The target is an SRPBCC family protein from an Actinomycetes bacterium.

Target sequence: MPPRPSYRTFVVERHIGAPRVVVWETLLDFLFEVAHGYTVPGDPPPHGPGAEIHFRLGQWDLVERTLTLEPPWRRVYEIVAGAPVKLYQATTALRDDGDECLFVWSYLADIHNDGSSDDFLERARAAITAAADMVVARVQ

Starting minibinder sequence: QFSRLQKEMIQLIKKKKKKIKKKIDDDDDDDDDDDDDDVEELKRSLMDAIEGFVDLFGFDPSELLNA

Here is the predicted structure of the unmutated complex.
């Protein structure tokens, strides 16, 4: 039988007791701080599409590029270098819930058949979960 | 000594650890009344935060959690 396609997804969701515009600004400030700024500013600067951050996660030196920025609710980005995957595309999204919001962080990954993606994706899952919790803690 | 981000993440980890301990202490008098799944979920959340810290900053914060 031919091997099955091997896509992996993950989603973390948090209800946050703050308006989405506050959470949006907090998220962008957090990401900027984690990466020590942009290696390539986006258009419109600094956060817009084409923005690149460079940072180390464990044993991986990652470059992430923003694909779409729709303030105050949606950012789509991808890993363009450093990760042992064929594709890693991720979204941070915010939806109003009255005066509060739902925060969603997700990724889709296309993995290598040889299992080399597995450790990275487990660490990515833990990292975005921890990062989401940091954003929640900052807005409270 | 530590960056602002490091300090914040250490405080988050400490808060998660305290929440686990409080949940366990509150359950000592009640048989199976508490969800073991809730405690395990909190433990996983703590481990995710510790792993995230190590991956971002390159050292294990565990020694700092008892200060």
């Amino acid at each position: 039988m031919p091997p099955r396609p091997s896509y992996r997804t993950f989603v973390v969701e948090r209800h946050i007791g703050a308006p989405r515009v506050v959470v949006w600004e907090t998220l962008l400030d957090f990401l900027f701080e984690v990466a020590h700024g942009y290696t390539v500013p986006g258009d419109p600067p600094p956060h817009g599409p084409g923005a690149e951050i460079h940072f180390r996660l464990g044993q991986w030196d990652l470059v992430e590029r923003t694909l779409t920025l729709e303030p105050p609710w949606r950012r789509v980005y991808e890993i363009v270098a450093g990760a042992p995957v064929k594709l890693y595309q991720a979204t941070t999204a915010l939806r109003d819930d009255g005066d509060e919001c739902l925060f969603v962080w997700s990724y889709l990954a296309d993995i290598h058949n040889d299992g080399s993606s597995d450790d990275f994706l487990e660490r990515a899952r833990a990292a975005i979960t921890a990062a989401a919790d940091m954003v929640v803690a900052r807005v409270q | 000594q530590f960056s602002r981000l490091q300090k914040e993440m250490i405080q988050l980890i400490k808060k998660k650890k305290k929440k686990i301990k409080k949940k366990i202490d509150d359950d000592d008098d009640d048989d199976d009344d508490d969800d073991d799944d809730d405690v395990e979920e909190l433990k996983r959340s703590l481990m995710d935060a510790i792993e995230g810290f190590v991956d971002l900053f390159g050292f294990d914060p565990s020694e700092l959690l008892n200060a």

All structures and binding effects here are computed, and would need experiments to confirm them.

## Candidate 1: p.Lys16Met

Lys16, in the binder's first helix, rests against the target's Asp133 and forms a salt bridge with it. What consequence does p.Lys16Met have for predicted binding?

Binding becomes far weaker, and the starting design remains the running best. No reliable bound arrangement emerges. Methionine is long and flexible like lysine but uncharged, so it probably leaves Asp133 without a suitable partner.

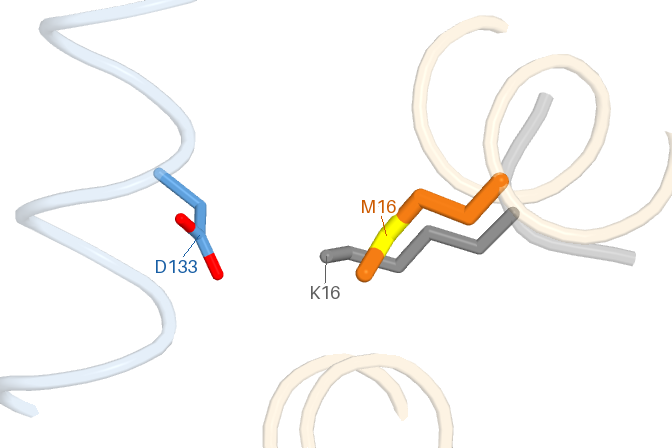
The p.Lys16Met mutation beside target Asp133, with the old side chain in gray, the new one in orange and the target in blue. Each close-up shows one of several predicted models, with close polar atoms joined by dashes; the text counts only contacts that most of the models share.

## Candidate 2: p.Leu12Phe

One helical turn earlier, the binder's Leu12 lies against the target's Asp133 and Met134. Going by the prediction, what is your call on p.Leu12Phe: keep, cut or indifferent?

Cut; predicted binding worsens sharply, and the binder cannot be placed with confidence. Both residues are hydrophobic, so shape is the likely problem: a broad, rigid ring may not fit where leucine does.

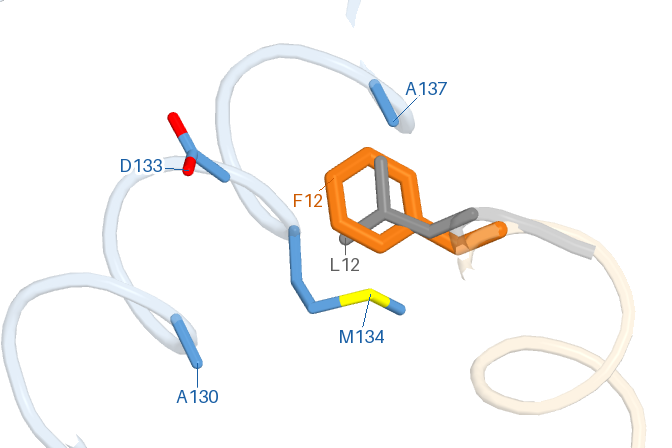
The p.Leu12Phe mutation with target Ala130, Asp133, Met134 and Ala137.

## Candidate 3: p.Glu51Gln

Glu51, in the binder's second helix, sits near another negative side chain, the target's Glu122. Is p.Glu51Gln an upgrade over the running best for predicted binding?

Yes, it is a predicted upgrade and becomes the running best. Gln51 settles against the target's Arg123 and Ala126. Glutamine keeps glutamate's size but drops its charge, which probably relieves repulsion from Glu122 and lets the side chain lie on the target's helix.

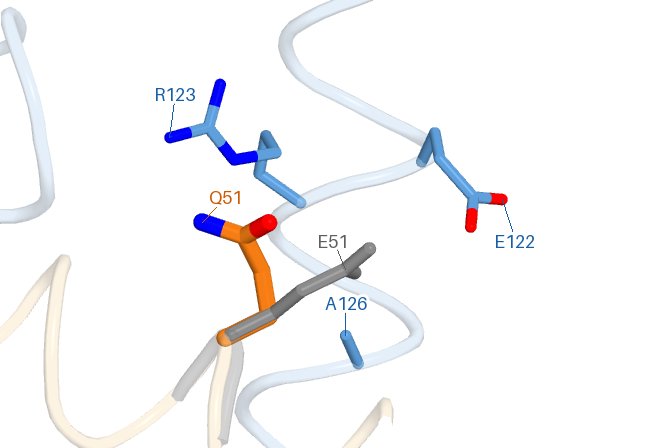
The p.Glu51Gln mutation with target Glu122, Arg123 and Ala126.

## Candidate 4: p.Leu5Glu

Near the start of the binder's first helix, Leu5 nestles against the target's Phe30 and Val34. Which direction does predicted binding move with p.Leu5Glu?

Steeply downward, so the mutation is dropped. There is no trustworthy complex to inspect, but the chemistry suggests a cause. Phe30 and Val34 form a greasy patch, and a carboxylate placed there would give up water with little in return.

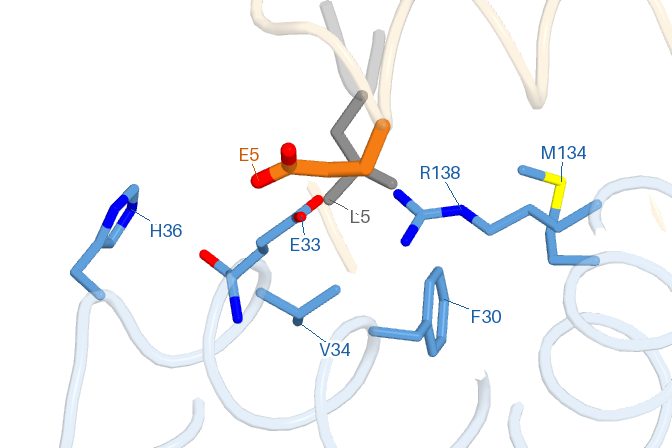
The p.Leu5Glu mutation among target residues including Phe30, Glu33 and Val34.

## Candidate 5: p.Lys16Tyr

The binder's Lys16 still forms its salt bridge with the target's Asp133. What is p.Lys16Tyr expected to do to binding?

Very little; predicted binding is about the same, and lysine stays. Tyr16 hydrogen-bonds to Asp133. Elsewhere, the binder's Asp55 leans on the target's Arg123, and its Glu8 comes near the target's like-charged Glu33. Since tyrosine is tolerated and methionine was not, position 16 seems to need a hydrogen-bond donor more than a positive charge.

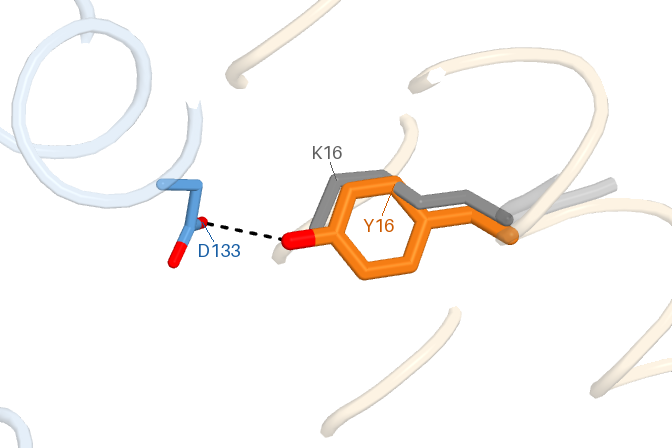
The p.Lys16Tyr mutation beside target Asp133.

## Candidate 6: p.Asp55Ile

Asp55, in the binder's second helix, touches the target's Leu57 and Gly58, shares a backbone-to-backbone hydrogen bond with Gly58, and forms a salt bridge with Arg123. Would the prediction have you keep p.Asp55Ile, cut it or shrug?

Cut it; predicted binding is much worse, with no dependable placement of the binder. Isoleucine might seem a good neighbor for Leu57, but it cannot pair with Arg123. Its branched bulk may also disturb the close backbone approach to Gly58.

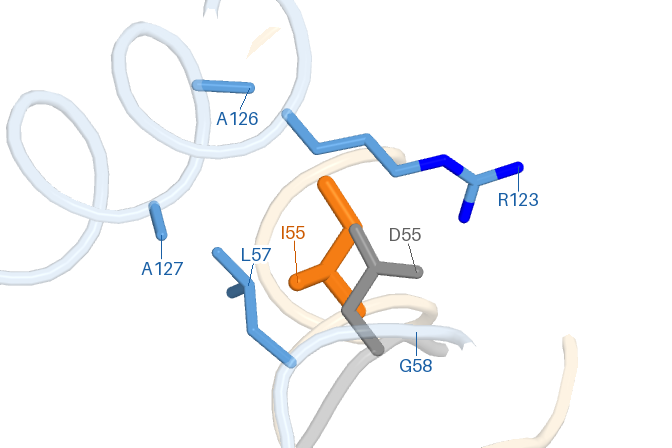
The p.Asp55Ile mutation among target residues including Leu57, Gly58 and Arg123.

## Candidate 7: p.Asp55Phe

The same binder aspartate, linking the target's Arg123 to Leu57 and Gly58, now gives way to an aromatic ring. Does p.Asp55Phe improve on the running best for predicted binding?

No, it is a large predicted downgrade, and Asp55 stays. Again the model finds no convincing complex. Two differently shaped hydrophobic residues fare alike, which suggests that this site depends on aspartate's charge, its compactness or both.

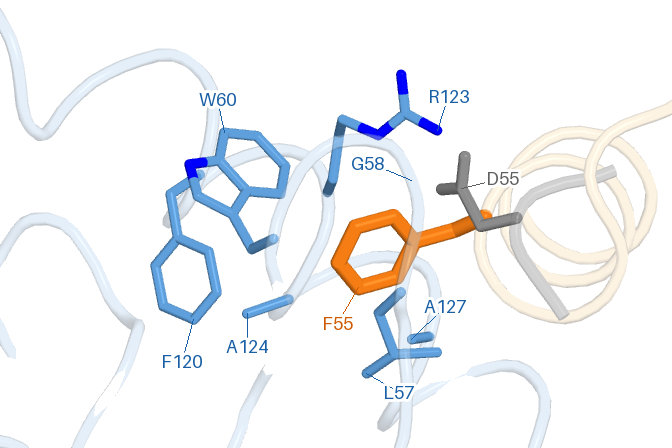
The p.Asp55Phe mutation among target residues including Leu57, Gly58, Trp60 and Arg123.

## Candidate 8: p.Glu8Arg

Glu8, in the binder's first helix, makes a salt bridge with the target's Arg138. Which way does p.Glu8Arg send predicted binding?

Far downward, and the mutation is discarded. The binder's position on the target becomes uncertain. Reversing the charge removes the salt bridge and probably sets two arginines against each other.

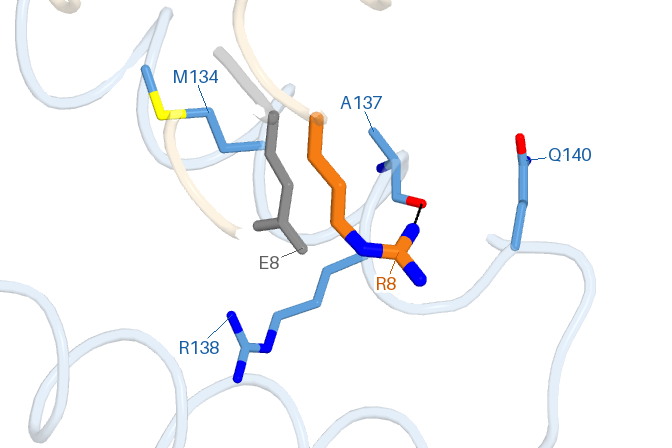
The p.Glu8Arg mutation with target Met134, Ala137, Arg138 and Gln140.

## Candidate 9: p.Gly52Phe

Gly52, in the binder's second helix, has no side chain and makes no consistent contact with the target. How does p.Gly52Phe affect predicted binding?

Binding becomes stronger in the prediction, and the mutation joins Gln51 in the running best. Phe52 fits against the target's Phe30, Leu57, Ala127, Ala130 and Ala131. The small alanines appear to leave a hydrophobic hollow that glycine left empty and the ring can fill. Replacing glycine may also steady the helix.

The gain comes despite some shifts: the binder's Gln51 loses touch with the target's Ala126, its Leu56 leaves the target's Leu57, and its Glu8 ends up near the target's Glu33.

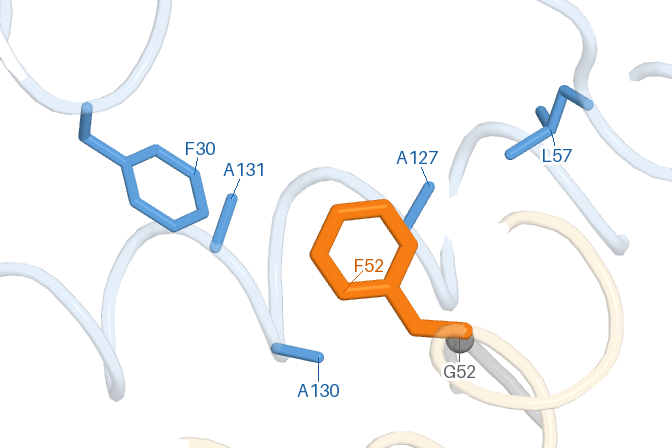
The p.Gly52Phe mutation with target Phe30, Leu57, Ala127, Ala130 and Ala131.

## Candidate 10: p.Ala49Leu

A turn earlier in that helix, the binder's Ala49 only grazes the target's Ala130. What call does the prediction support for p.Ala49Leu: keep, cut or indifferent?

Indifferent; predicted binding is flat, so alanine remains. Leu49 does reach the target's Ala130 and Met134. The binder's Glu8 also settles against Met134 and Arg138, its Leu12 trades Asp133 for Ala137, and its Asp48 moves away from Glu122. These changes look mostly favorable, so the contacts do not explain the lack of gain.

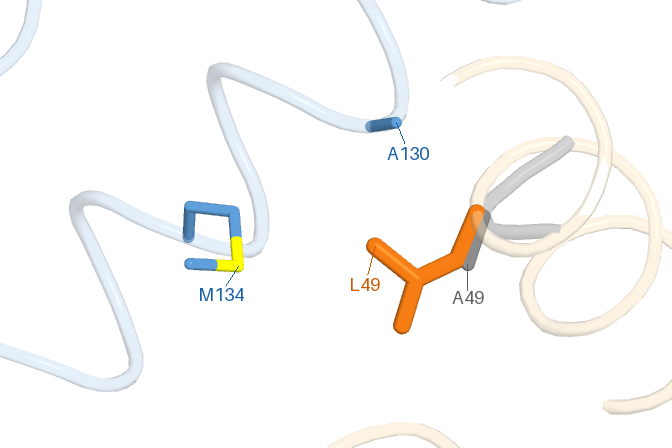
The p.Ala49Leu mutation with target Ala130 and Met134.

## Candidate 11: p.Asp25Glu

Asp25 lies in an acidic stretch of the binder's first helix and has no lasting contact with the target. Is p.Asp25Glu a predicted upgrade for binding?

No, it is a sideways move and is not carried forward. Glu25 makes no regular contact either. A slightly longer side chain with the same charge probably matters little away from the interface.

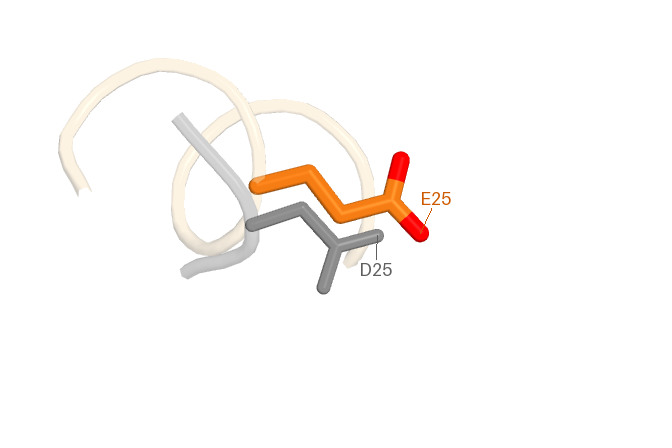
The p.Asp25Glu mutation, with no target residue close enough to be drawn.

## Candidate 12: p.Asp31Gly

Asp31 sits in the loop between the binder's first two helices, without a stable contact on the target. Where does predicted binding go with p.Asp31Gly?

Nowhere; it stays about level, and the running best is unchanged. Gly31 does not engage the target. Glycine removes a charge and adds flexibility, but the interface seems insensitive to both at this spot.

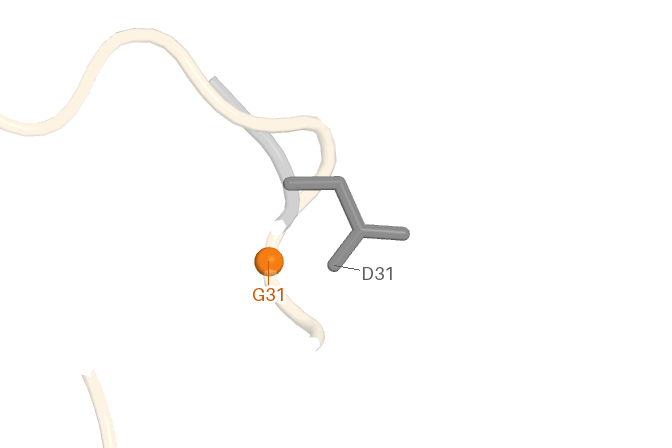
The p.Asp31Gly mutation, with no target residue near enough to show.

## Candidate 13: p.Ser62Glu

Ser62, in the binder's third helix, has no regular partner on the target. What consequence is p.Ser62Glu predicted to have for binding?

Essentially none, and serine is retained. Glu62 finds no partner either, so the added charge probably just faces water.

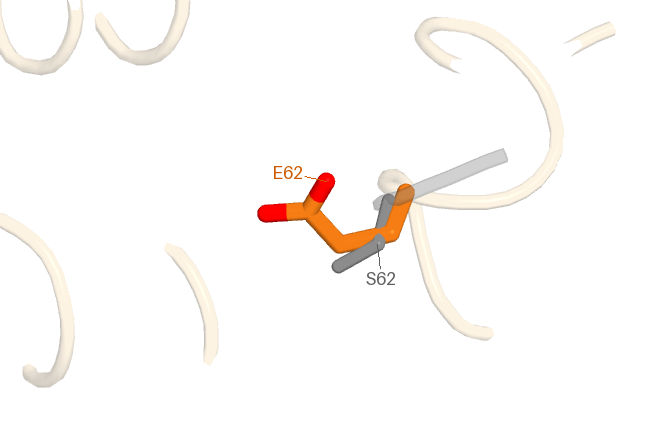
The p.Ser62Glu mutation, with no target residue in drawing range.

## Candidate 14: p.Ser45Asn

Ser45, in the binder's second helix, just brushes the target's Asp133. On predicted binding, is p.Ser45Asn one to keep, one to cut or a matter of indifference?

Indifference; predicted binding hardly changes, and the mutation is set aside. Asn45 hydrogen-bonds to Asp133, while the binder's Arg4 gains a salt bridge with the target's Glu33. Such polar links may earn little if they merely replace interactions with water.

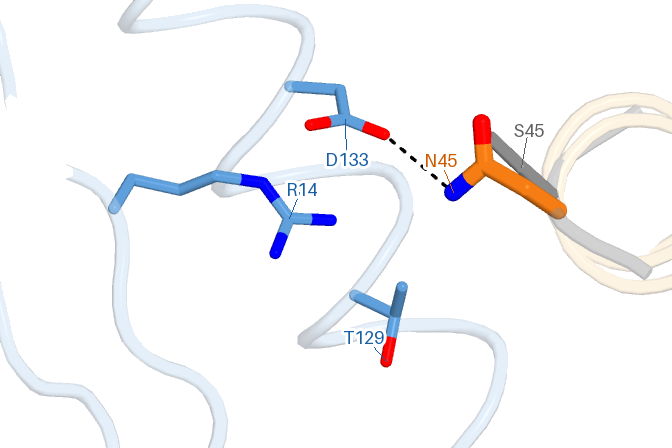
The p.Ser45Asn mutation with target Arg14, Thr129 and Asp133.

## Candidate 15: p.Ser45Asp

The binder's Ser45, with its faint touch on the target's Asp133, now becomes an acid. Does p.Ser45Asp beat the running best for predicted binding?

No, the two are about even, and serine stays. Asp45 forms a salt bridge with the target's Arg14 but sits near the negative Asp133. Likewise, the binder's Arg4 pairs with the target's Glu33 but approaches the positive Arg138. Attraction and repulsion may cancel, though the similar result with asparagine suggests that this position is simply tolerant.

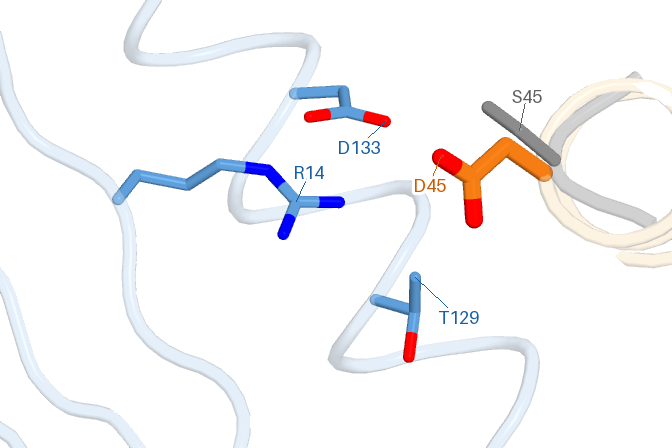
The p.Ser45Asp mutation with target Arg14, Thr129 and Asp133.

## Candidate 16: p.Glu8Asp

In the running best, the binder's Glu8 pairs with the target's Arg138 while lying near the target's acidic Glu33. Which direction does predicted binding take with p.Glu8Asp?

Neither; it holds about steady, and glutamate remains. The shorter Asp8 keeps the salt bridge and is no longer close to Glu33, with no evident benefit. Set beside the arginine result, this suggests that negative charge matters more here than length.

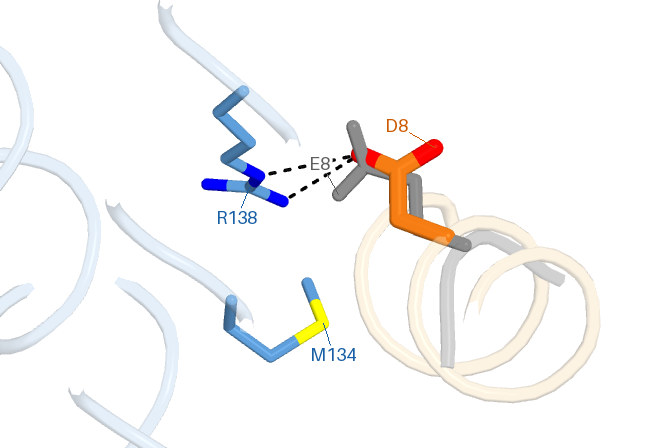
The p.Glu8Asp mutation with target Met134 and Arg138.

## What this target wants from a binder

The best design overall carries p.Glu51Gln+p.Gly52Phe. It is predicted to bind far better than the starting design, through a confidently modelled interface.

Final sequence: QFSRLQKEMIQLIKKKKKKIKKKIDDDDDDDDDDDDDDVEELKRSLMDAIQFFVDLFGFDPSELLNA

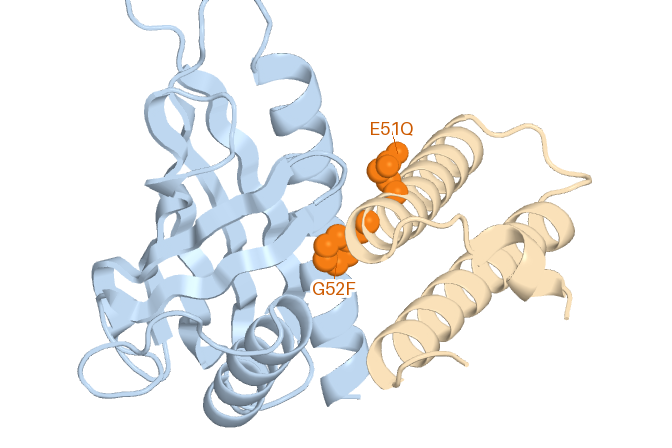
The whole final complex, with the target in pale blue, the binder in pale orange, and the side chains changed by p.Glu51Gln+p.Gly52Phe as orange spheres.

The predictions favor a hydrophobic center matched to the target's shape: a large ring at binder position 52 between the target's Phe30, Leu57 and nearby alanines, leucine at 5 against Phe30 and Val34, and leucine at 12 against Asp133 and Met134.

Around it, they favor polar side chains suited to their target neighbors: an acid at 8 for Arg138, a hydrogen-bond donor such as lysine or tyrosine at 16 for Asp133, aspartate at 55 for Arg123, and neutral glutamine at 51, where glutamate lay near Glu122. The binder's Met9 also touches the target's Met134, and its Asp48 pairs with the target's Arg125, but neither is varied here.

The predictions argue against an acid at 5, a positive charge at 8, phenylalanine at 12, and purely hydrophobic replacements at 16 or 55. The extra contacts tried at 45 and 49 bring no predicted gain, nor do the mutations away from the interface at 25, 31 and 62.